Reshaping a nanobody against a Bacteroidota rhodanese domain

The surface this nanobody covers is a mostly helical patch on a rhodanese domain-containing protein from Bacteroidota, where leucines, a methionine and aromatic side chains sit among lysines and acidic residues. Every structure and binding effect described here comes from computation, not from measurement.

The target sequence: METKMLISRKGVAYQVEGIAVPEVLDLLREPVNFFDVREPKDYSLAAVDHPSLQNIPILTLLEKLESFDRNQKYLIVDMDGTLAWKAANMLLYNDFRDVHFIAGGMIQWKNSGQPIKGRLADLLSDCHDGSSCGGCSCGCND

The starting nanobody: QVQLVESGGGLVQVGGSLRLSCVVSGSVFSIILTGWYRQAPGKRREMVADILGTSFEFYAGSVKGRFTISRDNAKKTSYLQMNNVKPEDTGVYYCRLYVSDVYWGQGTQVTVSS

The two are predicted to dock like this:
């Protein structure tokens, strides 16, 4: 179970909460720093297809933390939410004020019918168009 | 090319302490996360502790305050200090390294008995 509240560097209580795709879509109607925090090679294989998305690897984000405006909105994504949660937590700990991540990451984005891009986009769509990959109908076991 | 070897597992009594070690061999560049995960029988493998880069630590809520992750860069070793252990800490503990791909060790069993 997650802790109820975390404490930032300046002593401010915060929570790291993922948001569901309908709320993500609402947030993307306004200016937001939309970061995919994975490494470029994973990003190029499959990523959220949105014009605002930037690939800012999590180590680069950490290294260049002071170059980002703490008062702007941030939306973080990765494959499944786990790295994104860590990135969002790091930002909030460092007193960024308005940070969210996509609950379930790109996988949940895709499963909600939202577009993805990249070299493997069509392959991932085949596994999620009502087919079960657990039974290896997508070629998972040979 | 990259190998992770865990050690330090074994039997420990409730309330006791145990220190797990993970030695990294091979050439490794730009480590993103260094961590420890665990898996109890019939459960999913879960994060116990991670270090982002060299400085930012994360802990599962169930172990915060009891476990400490650390690294010795000269020895290419990461450690998980487990204090005040509880029966629910029983499981196979895996060292994990995230560079560009994920590397796992083979695991070390930790069993907590009353």
């Amino acid at each position: 179970m997650e802790t109820k509240m975390l404490i930032s560097r300046k002593g401010v209580a915060y929570q790291v909460e993922g948001i569901a795709v309908p709320e993500v879509l609402d947030l993307l109607r306004e200016p937001v720093n939309f970061f995919d925090v994975r490494e470029p090679k994973d990003y190029s294989l499959a990523a959220v297809d949105h014009p605002s998305l930037q690939n800012i690897p999590i180590l680069t984000l950490l290294e260049k933390l002071e170059s980002f405006d703490r008062n702007q909105k941030y939306l973080i994504v990765d494959m499944d939410g786990t790295l994104a949660w860590k990135a969002a937590n790091m930002l909030l700990y460092n007193d960024f004020r308005d940070v969210h991540f996509i609950a379930g990451g790109m996988i949940q984005w895709k499963n909600s019918g939202q577009p993805i891009k990249g070299r493997l986009a069509d392959l991932l769509s085949d596994c999620h168009d009502g087919s079960s990959c657990g039974g290896c109908s997508c070629g998972c076991n040979d | 090319q990259v190998q992770l070897v865990e050690s330090g597992g074994g039997l420990v009594q409730v309330g006791g302490s145990l220190r797990l070690s993970c030695v990294v061999s091979g050439s490794v560049f730009s480590i993103i996360l260094t961590g420890w995960y665990r898996q109890a029988p019939g459960k999913r493998r879960e994060m116990v502790a991670d270090i982002l880069g060299t400085s930012f630590e994360f802990y599962a809520g169930s172990v915060k305050g009891r476990f400490t992750i650390s690294r010795d860069n000269a020895k290419k070793t990461s450690y998980l200090q487990m204090n005040n252990v509880k029966p629910e800490d029983t499981g196979v503990y895996y060292c994990r390294l995230y560079v560009s791909d994920v590397y796992w060790g083979q695991g070390t069993q930790v069993t907590v008995s009353s």

Numbering runs sequentially along each chain, not by an antibody scheme. At the start, the binder's I32 in CDR1 rests against target E39 and L59. CDR2 lays L52, F56 and F58 across the helices, and its D50 forms a salt bridge with target K86. In CDR3, Y98 meets target L83 and D101 pairs with target K41. Each candidate is compared with the working design, the best so far, and all swaps are in the binder.

The first candidate, I31F/F58T, is predicted to impair binding severely. I31 in CDR1 only grazes target L59, while F58 lies against target W85, K86 and N89, and the variant has no reliable placement. Threonine may be too short to cover that surface, but the added bulk at 31 could also be responsible.

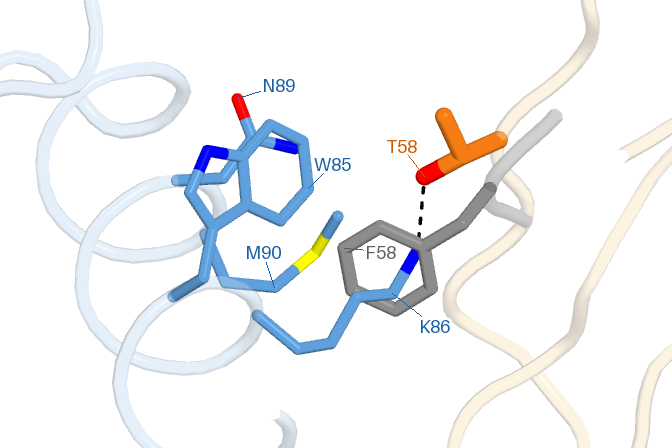
F58T beside target W85, K86, N89 and M90, with the old side chain gray, the new one orange and target residues blue. The close-ups each come from a single predicted structure, whose polar contacts are dashed; the text counts only contacts that most of the models share.

With L33F/G53L, predicted binding is sharply reduced. L33 in CDR1 sits against target K86, and G53 in CDR2 just reaches target L59. No dependable complex emerges. Both swaps add bulk, so crowding is plausible, though neither can be singled out.

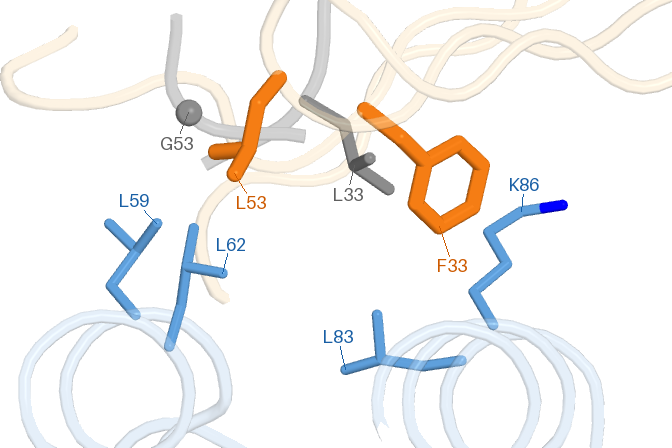
L33F and G53L with target L59, L62, L83 and K86.

V99Y, in CDR3, makes the modelled interface deteriorate badly. The valine has only a marginal contact with target E39, and the tyrosine variant finds no convincing position. So faint a contact does not explain the loss.

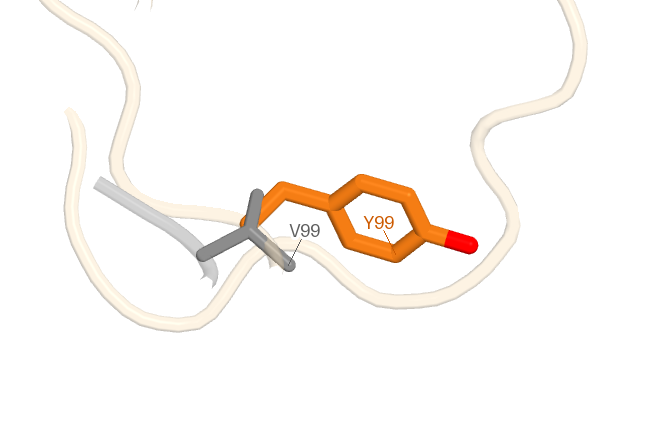
V99Y laid onto the earlier design's pose, with no target residue close enough to draw.

Next comes L52F, and predicted affinity decreases steeply. The leucine nestles against target I58 and L62, whereas the phenylalanine variant cannot be placed with confidence. A rigid ring probably fits this aliphatic patch poorly, hydrophobic though it is.

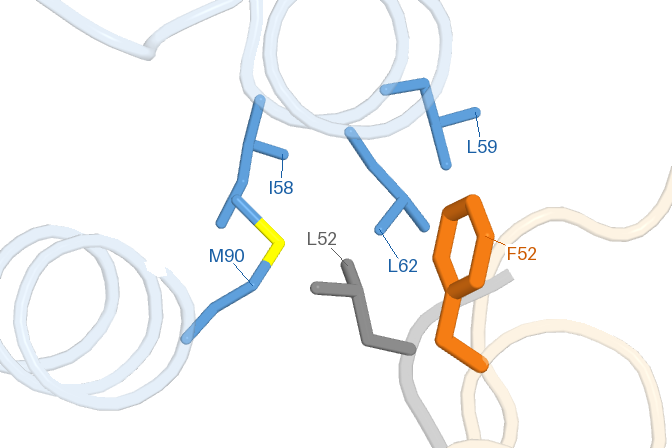
L52F laid onto the earlier design's pose, near target I58, L59, L62 and M90.

L33E leaves predicted binding essentially unchanged. The glutamate keeps leucine's contact with target K86 and adds a salt bridge to it. Meanwhile, binder F56 trades target Y93 for L62, and binder F58 picks up target M90. The new charge pair may only repay the cost of shedding water, and the starting sequence remains the working design.

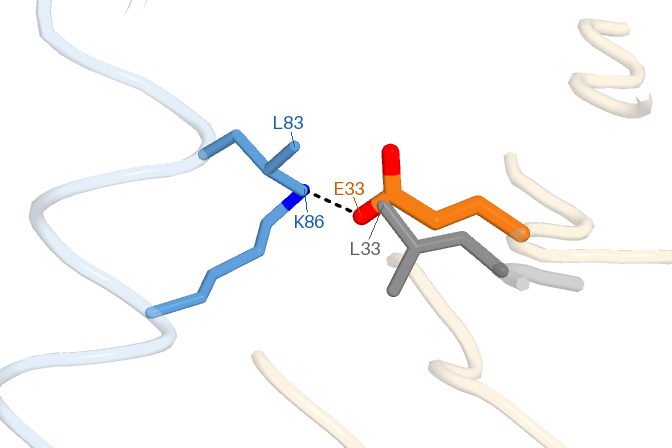
L33E with target L83 and K86.

Y98E is predicted to impair binding heavily. Tyrosine's contact with target L83 gives way to a complex with no settled arrangement. Glutamate covers a leucine poorly, and the nearby target E39 and D42 would likely repel it.

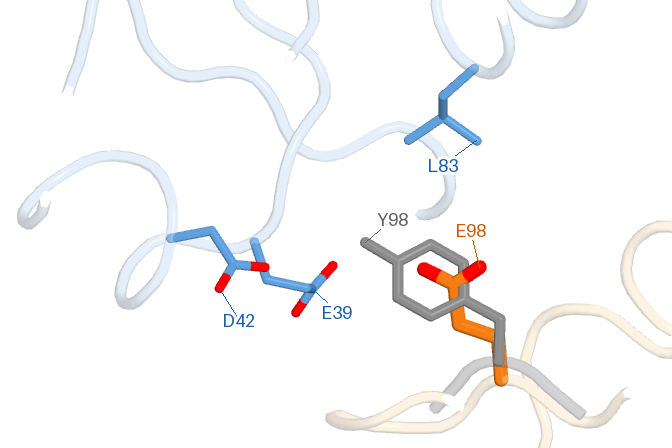
Y98E laid onto the earlier design's pose, near target E39, D42 and L83.

For L52Q, predicted binding is greatly reduced, and no trustworthy pose is found. Glutamine is close to leucine in size, but it would bring a polar amide to target I58 and L62, whose side chains offer no hydrogen bonds. Together with L52F, this suggests that both shape and hydrophobicity matter here.

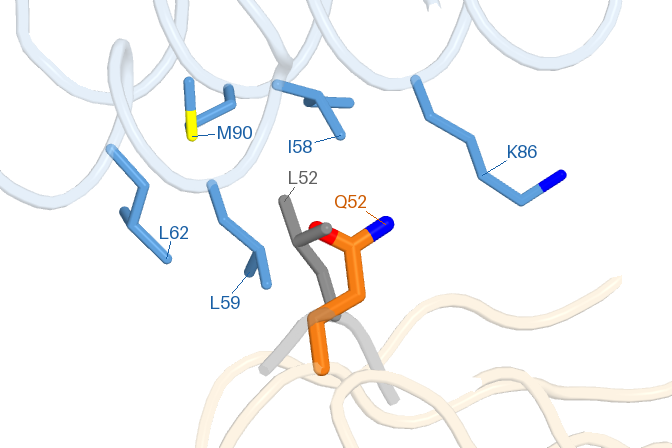
L52Q laid onto the earlier design's pose, near target I58, L59, L62, K86 and M90.

With S30R in CDR1, predicted affinity increases. Serine hardly reaches target L59, while arginine lies along it and forms a salt bridge with target E63. The long side chain seems to do two jobs, its hydrocarbon stem covering the leucine and its charged tip meeting the acid. R30 joins the working design.

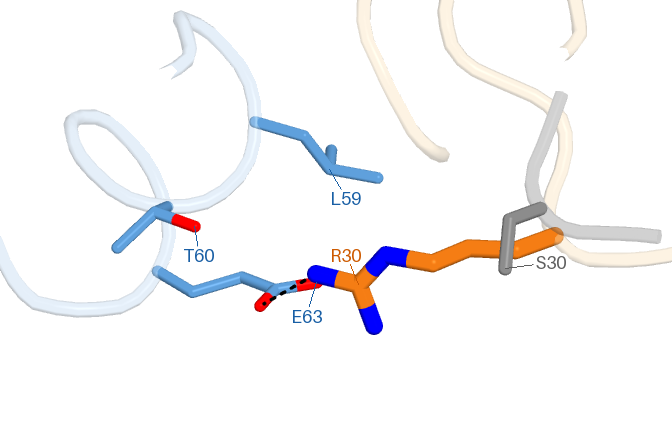
S30R with target L59, T60 and E63.

L52F is tried again on this background, and the modelled interface deteriorates drastically. The leucine now touches target M90 as well as I58 and L62, and replacing it again leaves no credible complex. R30 evidently cannot compensate.

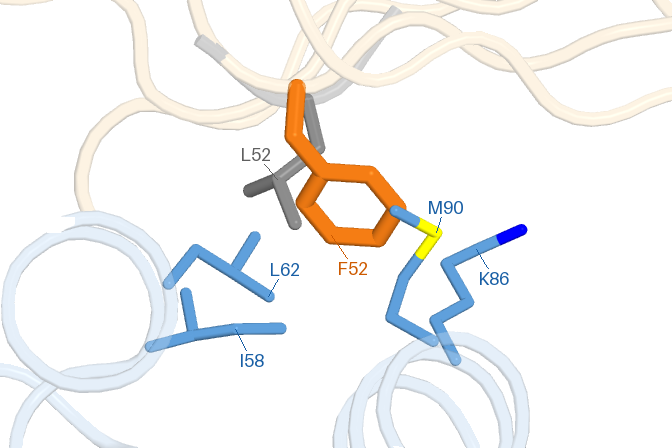
L52F with target I58, L62, K86 and M90.

The CDR2 pair S55L/F56Q is predicted to impair binding. Position 55 makes no lasting target contact with either residue. F56 spans target M90 and Y93, but glutamine keeps only M90. Binder L52 also loses target L62, while binder F58 gains M90. Losing the ring beside Y93 is a reasonable explanation, although the swaps are not tested apart.

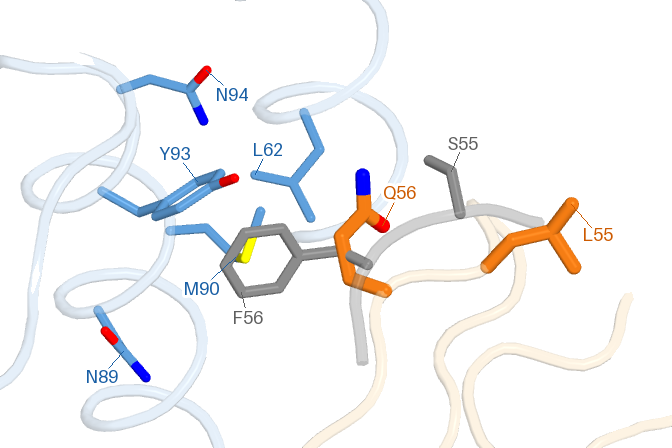
F56Q and S55L with target L62, N89, M90, Y93 and N94.

Predicted affinity decreases sharply with I31L/S55P. I31 only brushes target L59 and S55 has no stable partner, yet the variant has no reliable pose. Proline may distort CDR2, but the contacts do not settle the cause.

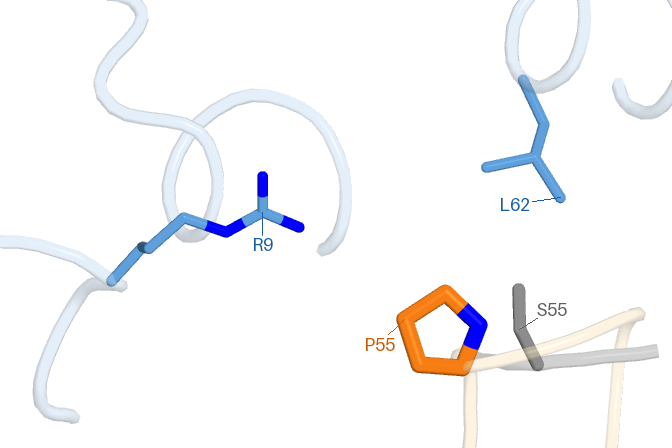
S55P laid onto the earlier design's pose, near target R9 and L62.

Y98D makes the modelled interface deteriorate severely. In the working design, the tyrosine only skims target E39, D42 and L83, but with aspartate the binder cannot be confidently placed. As with glutamate, negative charge beside the target's acids is a likely problem.

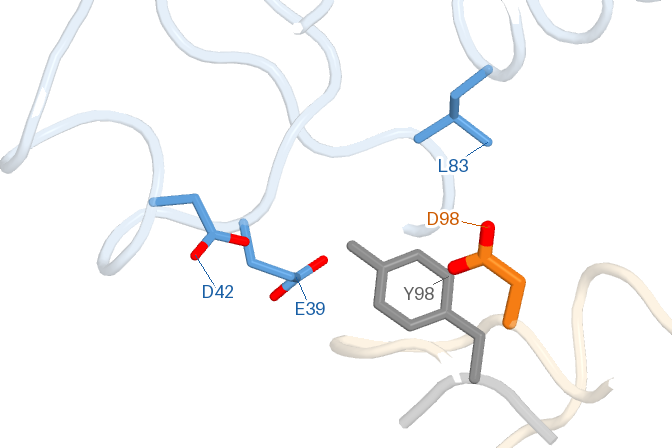
Y98D with target E39, D42 and L83.

Under Y98D/V102I, predicted binding is strongly reduced. V102 in CDR3 has no consistent target contact, and the variant yields no dependable complex. Y98D does comparable damage alone, and isoleucine does not rescue it.

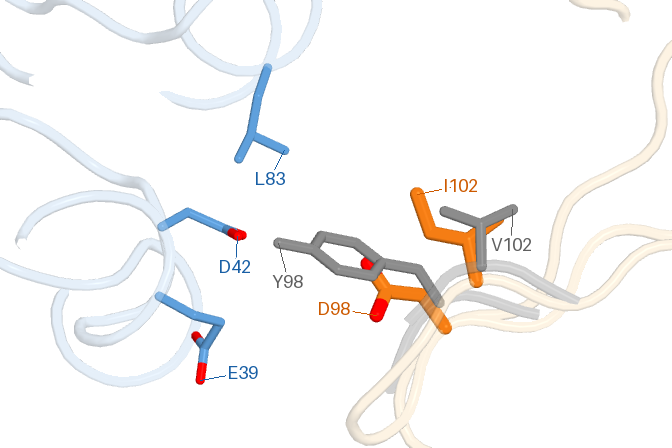
Y98D and V102I laid onto the earlier design's pose, near target E39, D42 and L83.

F58M/V102I is predicted to improve binding. Methionine keeps phenylalanine's contacts with target W85, K86 and N89, while position 102 stays off the target. The surroundings of K86 shift: the binder's framework Y37 gains a hydrogen bond to it, D50 no longer nestles against it, and binder R96 brings a like charge close. Flexible methionine may let this region settle better, though I102 could contribute indirectly. Both swaps are carried forward.

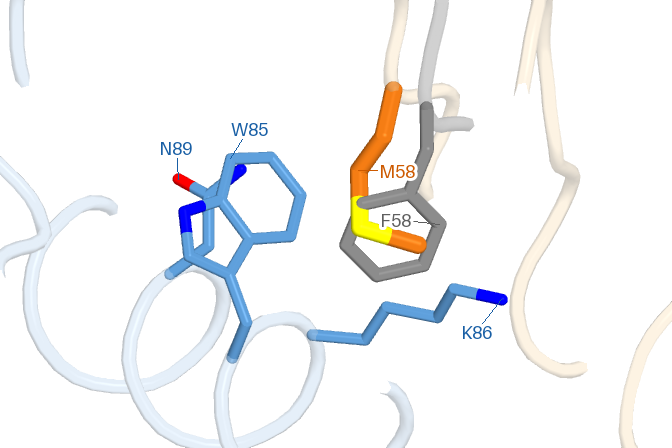
F58M with target W85, K86 and N89.

With L52I/M58W, predicted affinity decreases dramatically. L52 contacts target I58, L62 and M90, and M58 contacts target W85, K86 and N89, but the variant has no convincing pose. Isoleucine branches closer to the backbone and tryptophan is much bulkier than methionine, so either could spoil the fit.

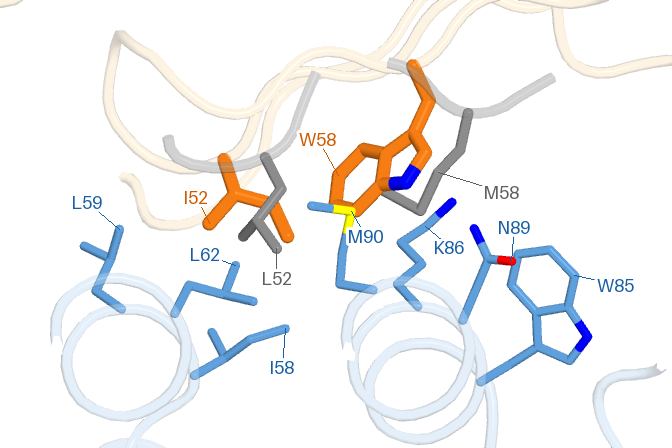
M58W and L52I with target I58, L59, L62, W85, K86, N89 and M90.

The CDR1 pair F29G/L33T follows, and the modelled interface improves. Neither residue at 29 holds a target contact, and threonine gives up leucine's contact with target K86. Binder I32 picks up target L59, while binder L52 loses L62. Smaller side chains may let the loop reseat, but the contacts do not clearly explain the gain or assign it to one swap. Both enter the working design.

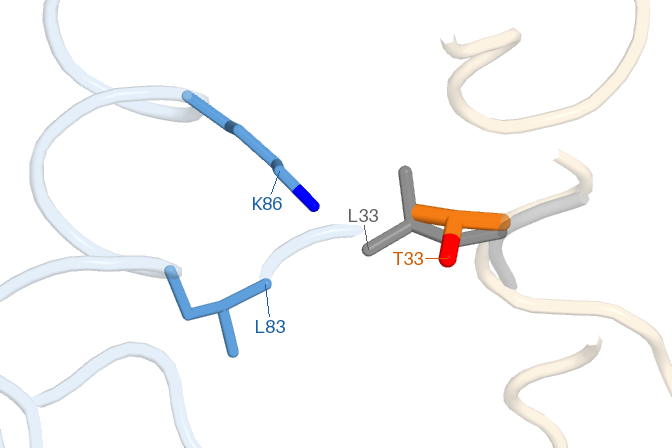
L33T with target L83 and K86.

R30W is predicted to impair binding. Arginine's contact with target L59 and its salt bridge to E63 disappear, and tryptophan makes no lasting contact in their place. Since serine also does less well, reach combined with positive charge seems to count more than size. R30 stays.

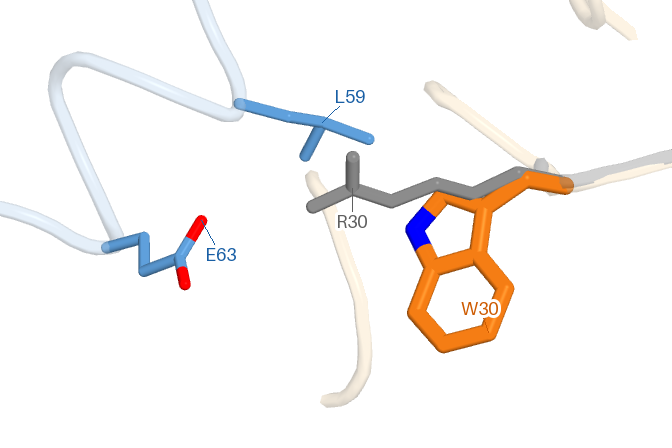
R30W with target L59 and E63.

The best design overall carries F29G/S30R/L33T/F58M/V102I. Its predicted binding is greatly improved over the start, and its interface is modelled with confidence.

Its sequence: QVQLVESGGGLVQVGGSLRLSCVVSGSVGRIITTGWYRQAPGKRREMVADILGTSFEMYAGSVKGRFTISRDNAKKTSYLQMNNVKPEDTGVYYCRLYVSDIYWGQGTQVTVSS

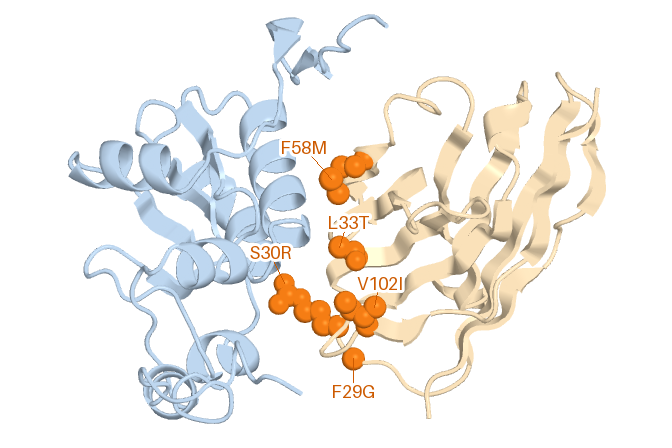
The whole final complex, with the target pale blue, the binder pale orange and side chains that differ from the start as orange spheres.

For this target, the predictions favor a hydrophobic center with complementary charges around it. The binder wants leucine at 52 against target I58 and M90, and arginine at 30 to cross target L59 and reach E63. Tyrosine at 98, over target L83, is preferred to either acid. Phenylalanine at 56 covers target N89, M90 and Y93, and methionine at 58 meets K86 and N89, though the evidence for both comes from paired swaps.

The final model also has binder I32 against target E39 and L59, framework M47 against W85, and D101 paired with K41. Target K86 takes a salt bridge from D50 and a hydrogen bond from Y37, despite the nearby R96. None of these binder positions is varied, so their importance is inferred from structure alone.

The predictions argue against a ring or a polar amide at 52, negative charge at 98, tyrosine at 99 and tryptophan at 30. A further salt bridge to K86 from position 33 brings no predicted gain, and a position that hardly touches the target is not necessarily free to change.